Biochemist: The target is a bacterial anti-sigma factor antagonist: MLSPSIRREQYGELEIVTLRGQFVGGKETDELRATLNEILQGQRHTILLDLSNVTYLNSTALGVLIAAHSSITKRGGKIALCGLSESLENIFVITKLSMVFDIYRDRDAAIQALLSSSTNM

The starting minibinder is: MSKSKRVLSKLVAVLKEAYEKAKSPKIKAILKFYIEMVEQIIKENEDDLFLKTLEVLIAGGENIISFDPKLKKIFKDDIEELYKMLRQ

Backbone model:
């Protein structure tokens, strides 16, 4: 899985965005920003970023994710991450970026948490 | 130029000073990561993001201070002062 890619799919009220490869501030990161902005223009308020096939995120890519989190939250939505590798999770913990994002072990755990919150409201 | 961008630009300068003072390669790597993250956040131009950024750095600074106490002034004094300026 060497080429970066972004896939969107809908699961109930969730928009699931699956990332693959490396996100290091190039065209792939610009595409991620554009994808998240496009979702913000739509009707879905809850976004799950599946990072299980992401091998690396640099600080530029994380800045894009933090900005997206701010924008989504301002609109009353939610954004969560799942499937972080051990090394990526360590970066989030050491830098305290884990304070910003809801992080789940895998896609199924994230879907259950996000949909349960929505239906209970 | 907004007050928020001016404060974050000062934050970048403070972090670069910390980078130069840090001796450990691990601490330098964390500081470089923060510098690049803040520079990207300035480009995204969201006011709420600026306060959140400073809160993350204050919390992360406790880890940095525990490994390199010489950086205490920067993370206890300088960065917290920038946070107070932005809130006012």

Every structure and binding outcome here is computed, with nothing measured in an assay.

What does the binder mutation F33→S do?

Structural biologist: It is predicted to be deleterious. F33, on the binder's second helix, nestles against target S59, L62, I91, T95 and L97. With serine there, no reliable complex emerges. A small polar side chain probably cannot cover this largely hydrophobic patch. The starting design remains the template, the best design so far, on which each step builds.

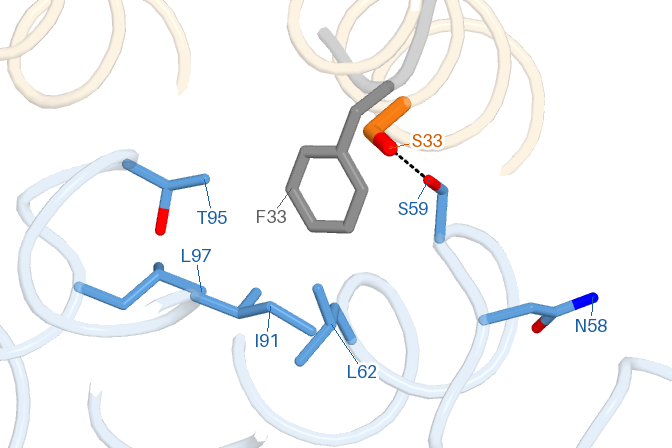
F33→S near target L62, I91 and L97, with the old side chain gray, the new one orange and target residues blue. Each close-up shows one of several predicted models, with close polar atoms joined by dashes; only those that persist from model to model count as bonds in the text.

Biochemist: What about Y34→Q/I41→V/L86→A?

Structural biologist: Together they are predicted to be neutral. On helix 2, Q34 still touches target T95 but loses tyrosine's hydrogen bond to its backbone, while V41 gives up contact with target I66. Position 86, on helix 4, has no lasting contact either way. Binder F33 also loses target T95, but binder N63 gains a hydrogen bond to the backbone of target I94, which may compensate.

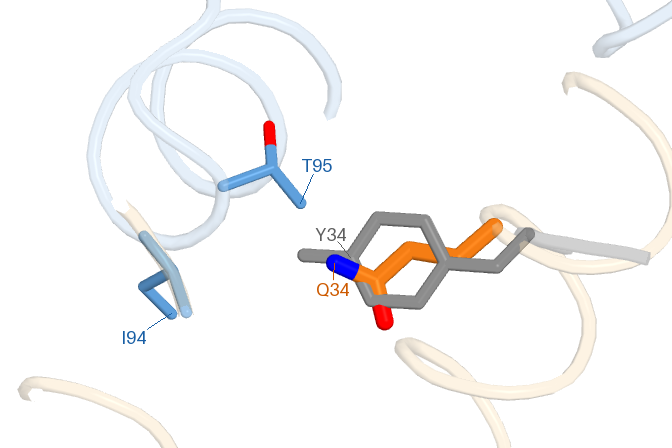
Y34→Q beside target I94 and T95.

Biochemist: How does Q40→Y/V56→E/G60→Q fare?

Structural biologist: It ranks worse. Binder Q40, on helix 2, lies against target T60 and G63, while V56 and G60, on helix 3, only graze the area around target K96. The variant cannot be placed with confidence. Extra bulk or the new charge might be responsible, but this step cannot separate the mutations.

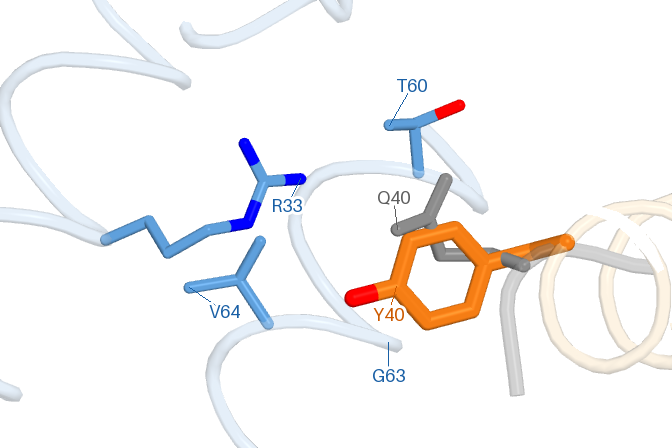
Q40→Y with target R33, T60, G63 and V64.

Biochemist: And A13→S?

Structural biologist: The ranking is essentially unchanged. Position 13 is on the binder's first helix, and neither alanine nor serine makes sustained contact with the target. The template keeps alanine.

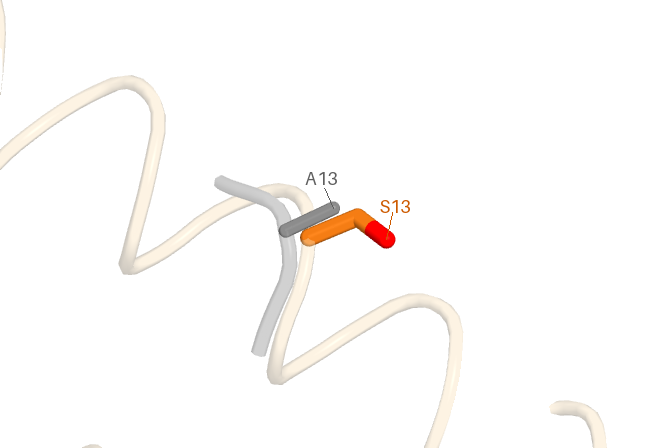
A13→S, with no target residue near enough to draw.

Biochemist: What happens with F33→H?

Structural biologist: It is predicted to diminish binding, and the complex becomes uncertain. Histidine keeps a ring but is smaller and more polar than phenylalanine. Taken with the serine result, this suggests that target L62, I91 and their neighbors favor a large hydrophobic partner.

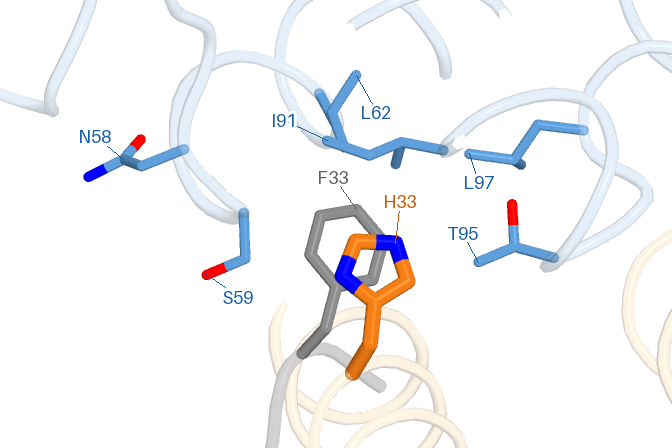
F33→H among target S59, L62, I91, T95 and L97.

Biochemist: What does E36→Q do?

Structural biologist: This mutation is predicted to be neutral. From helix 2, both glutamate and glutamine hydrogen-bond to target S59. A serine hydroxyl can pair with either a carboxylate or an amide, so the charge appears dispensable.

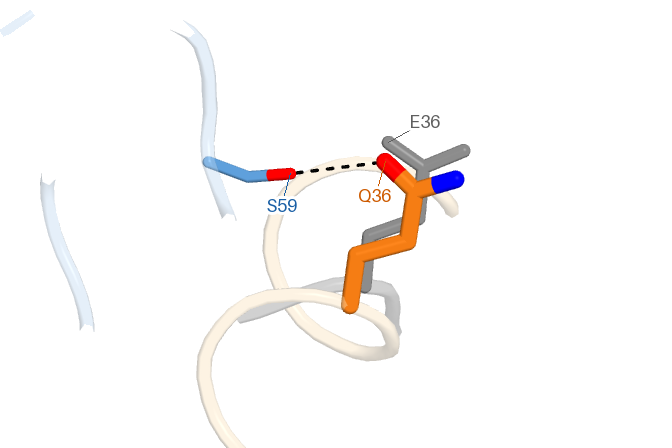
E36→Q next to target S59.

Biochemist: And Y34→E?

Structural biologist: It ranks about level with the template. Like glutamine, glutamate stays against target T95 without the backbone hydrogen bond. Binder F33 loses target T95 and L97, while binder V56 picks up L97 and binder N63 bonds to the backbone of target I94. This region seems able to trade contacts at little cost.

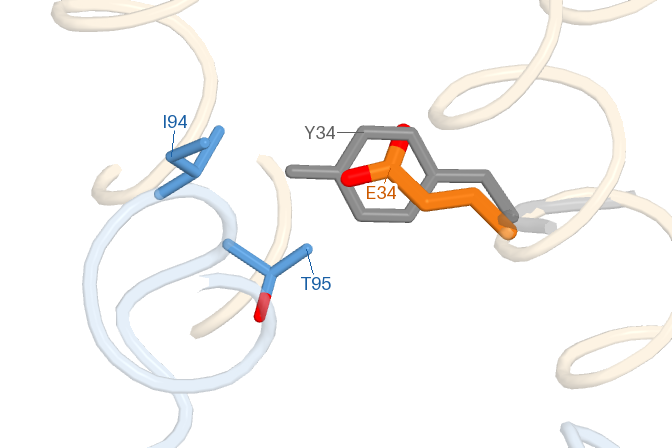
Y34→E with target I94 and T95.

Biochemist: How about E46→H?

Structural biologist: That is expected to reduce affinity. E46, in the binder's loop after helix 2, forms a salt bridge with target K74. Mostly uncharged histidine would be a poor substitute, although the variant gives no dependable structure in which to check this.

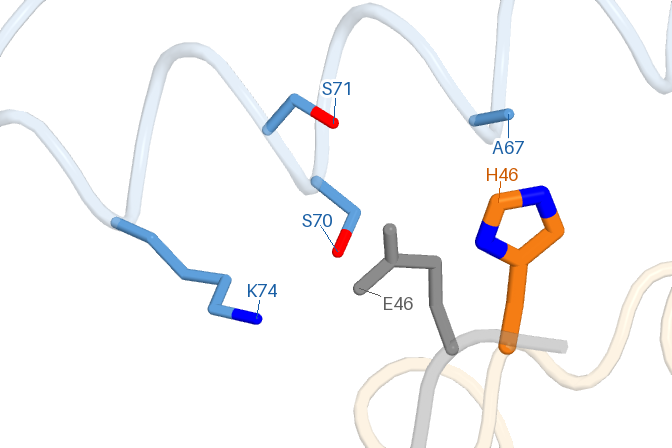
E46→H near target A67, S70, S71 and K74.

Biochemist: What comes of E36→N/E44→D/A59→S?

Structural biologist: The combination ranks worse. In the template, E36 bonds to target S59, E44 on helix 2 forms a salt bridge with target R33, and A59 on helix 3 touches target K96 and M99. The variant's placement is unclear. Shorter side chains at 36 and 44 may fail to reach, and serine adds polarity at 59, but none can be blamed individually.

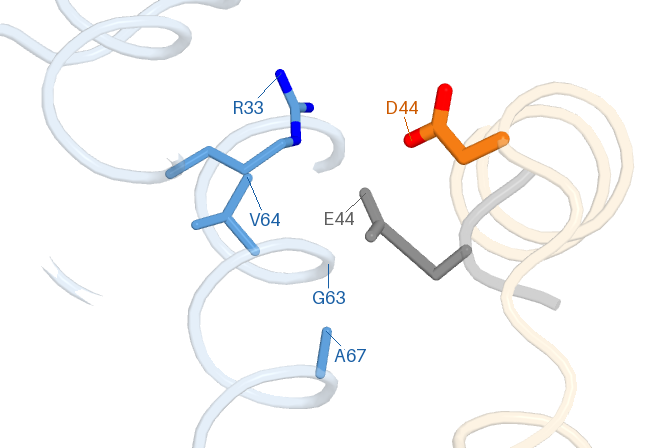
E44→D with target R33, G63, V64 and A67.

Biochemist: And K52→Y?

Structural biologist: It is predicted to be deleterious. Binder K52, on helix 3, merely brushes target V100, and the tyrosine variant has no trustworthy bound arrangement. The contacts do not explain this result.

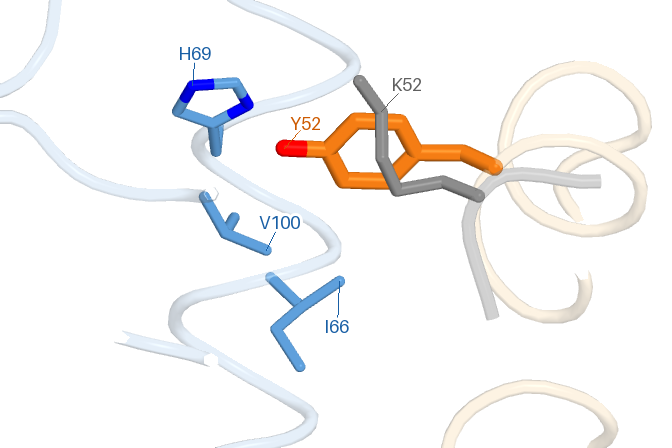
K52→Y near target I66, H69 and V100.

Biochemist: What about Y34→H/Q40→S/E46→S?

Structural biologist: This step is predicted to diminish binding, leaving the binder's position unresolved. It replaces the side chains that bond to target T95, cover target T60 and G63, and pair with target K74. Position 34 tolerates other substitutions, so the serines are likelier causes, though neither is isolated.

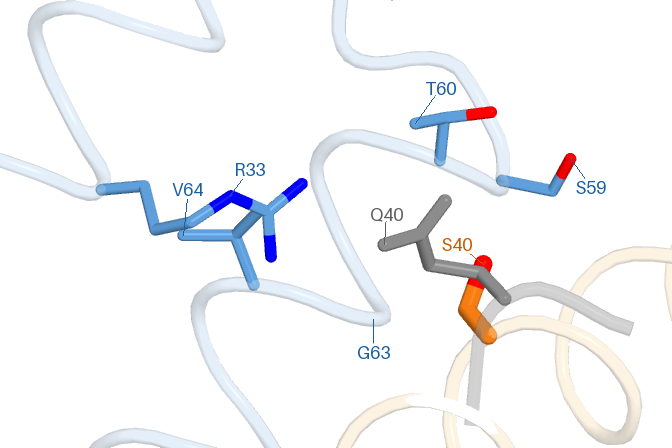
Q40→S beside target T60, G63 and V64.

Biochemist: How does E44→K compare?

Structural biologist: It ranks worse. Binder E44 pairs with target R33 and rests against target A67. Lysine would bring a positive charge toward that arginine, so repulsion is plausible, but there is no convincing model of the complex to show it.

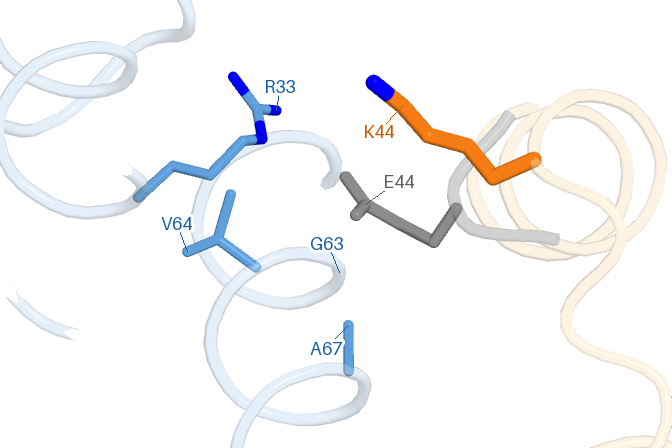
E44→K near target R33, V64 and A67.

Biochemist: And E44→D/D48→K/A59→L?

Structural biologist: These are expected to reduce affinity. Binder D48, in the loop, normally forms a salt bridge with target K74, and lysine reverses its charge. Meanwhile, position 44 loses reach toward target R33, and 59 gains bulk beside target K96 and M99. Any of these could contribute, and the new contacts are uncertain.

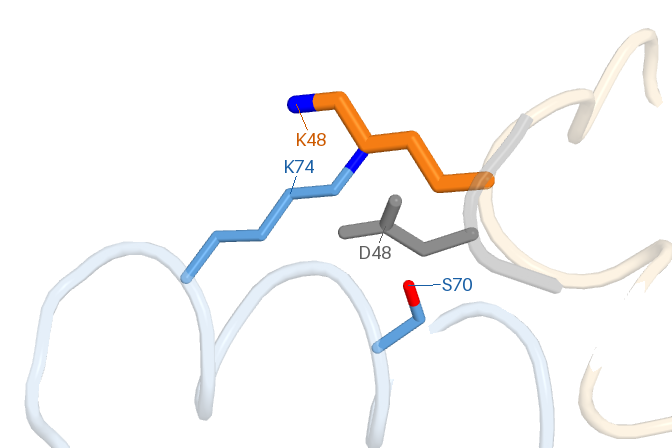
D48→K near target S70 and K74, with the variant overlaid on the template's pose.

Biochemist: What does E44→N do?

Structural biologist: Asparagine is predicted to be deleterious, and no clear binding mode emerges. Shorter and uncharged, it cannot reproduce the salt bridge to target R33. Since a neutral replacement also fares poorly, repulsion is probably not the whole explanation for lysine. The template is still the starting design.

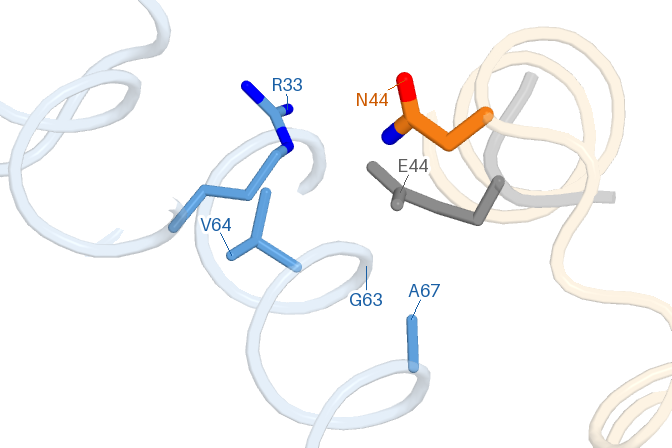
E44→N near target R33 and A67, with the variant superimposed on the template's pose.

Biochemist: What about I30→L/I41→V/I74→E?

Structural biologist: It ranks far better and becomes the template. On helix 2, L30 retains contact with target I94, and the smaller V41 touches target G63 as well as I66. Binder position 74, on helix 4, has no persistent target contact before or after.

Neighboring contacts shift too. Binder F33 gains target N58 while losing T95 and L97, binder M37 gains target S59 and L62, and binder Y34 loses its hydrogen bond to the target backbone. Helix 2 may be settling more snugly against the target's N58 to I66 stretch. Credit belongs to the combination, especially as I41→V also appears in a neutral step.

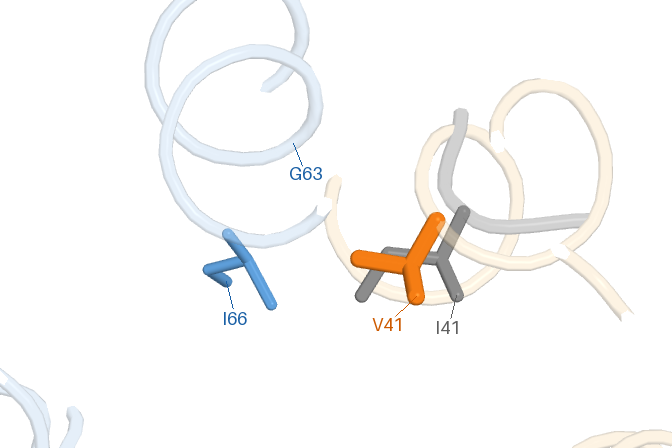
I41→V beside target G63 and I66.

Biochemist: How does E44→Q/L49→Y/F50→W fare on that template?

Structural biologist: It ranks worse and is not carried forward. In the binder's loop, Y49 lies against target I66, A67 and S70, where leucine only skims the surface. W50 keeps phenylalanine's contacts with target T73 and K74 and adds a hydrogen bond to T73. However, binder Q44 retains only target A67, losing V64 and the R33 salt bridge, and binder Q40 loses target G63. The missing bridge may outweigh the gains, consistent with the other mutations at 44, though this step does not isolate it.

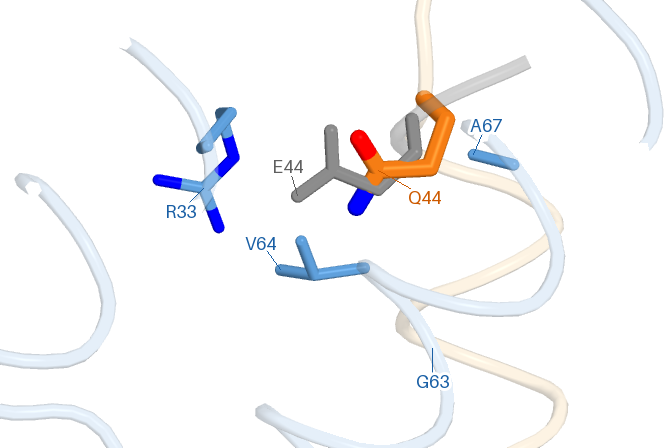
E44→Q with target R33, G63, V64 and A67.

Biochemist: And N45→I?

Structural biologist: It is predicted to boost binding and joins the template. This loop residue touches target A67 both before and after. Isoleucine probably offers alanine's methyl group a better hydrophobic match than asparagine's amide, which is costly to remove from water.

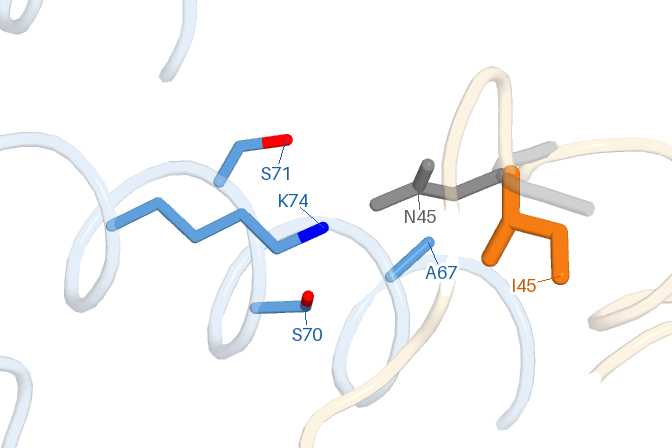
N45→I near target A67, S70, S71 and K74.

Biochemist: Which design is best overall?

Structural biologist: The one carrying I30→L/I41→V/N45→I/I74→E. It ranks far better than the start and has a confidently predicted interface. Its sequence is: MSKSKRVLSKLVAVLKEAYEKAKSPKIKALLKFYIEMVEQVIKEIEDDLFLKTLEVLIAGGENIISFDPKLKKEFKDDIEELYKMLRQ

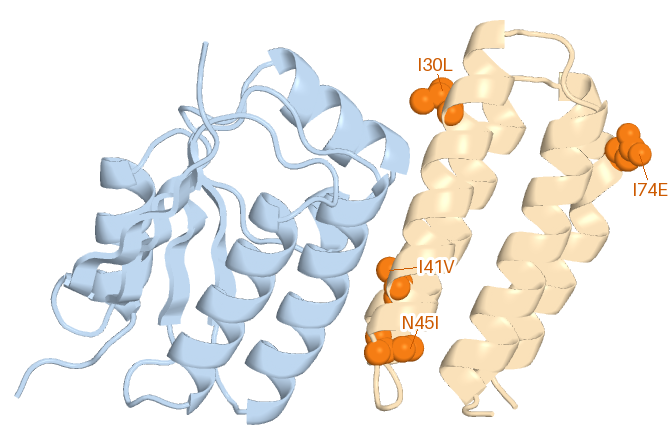
The final complex, with the target pale blue, the binder pale orange and side chains that differ from the start as orange spheres.

Biochemist: So what does this target want from a binder?

Structural biologist: The predictions favor a hydrophobic face on helix 2, with binder F33, M37 and V41 covering target L62, G63, I66 and I91. They also favor glutamate at binder position 44, apparently for both its charge and its reach to target R33, and nonpolar isoleucine at 45 against target A67. Binder Q40 covers target T60 and G63, while either glutamate or glutamine at 36 bonds to target S59. Binder position 34 is more forgiving, and L30, V41 and E74 are supported as a set.

In the final model, binder D48 and F50 meet the target around K74, V56 touches target K96 and V100, and binder N63, I64 and F67 gather around target I94.

The predictions argue against small or polar replacements for binder F33, removing or reversing the charge at 44, histidine in place of E46, and tyrosine at 52. With less certainty, since those mutations come in groups, they also discourage shortening E44 to aspartate or replacing Q40, D48 or A59.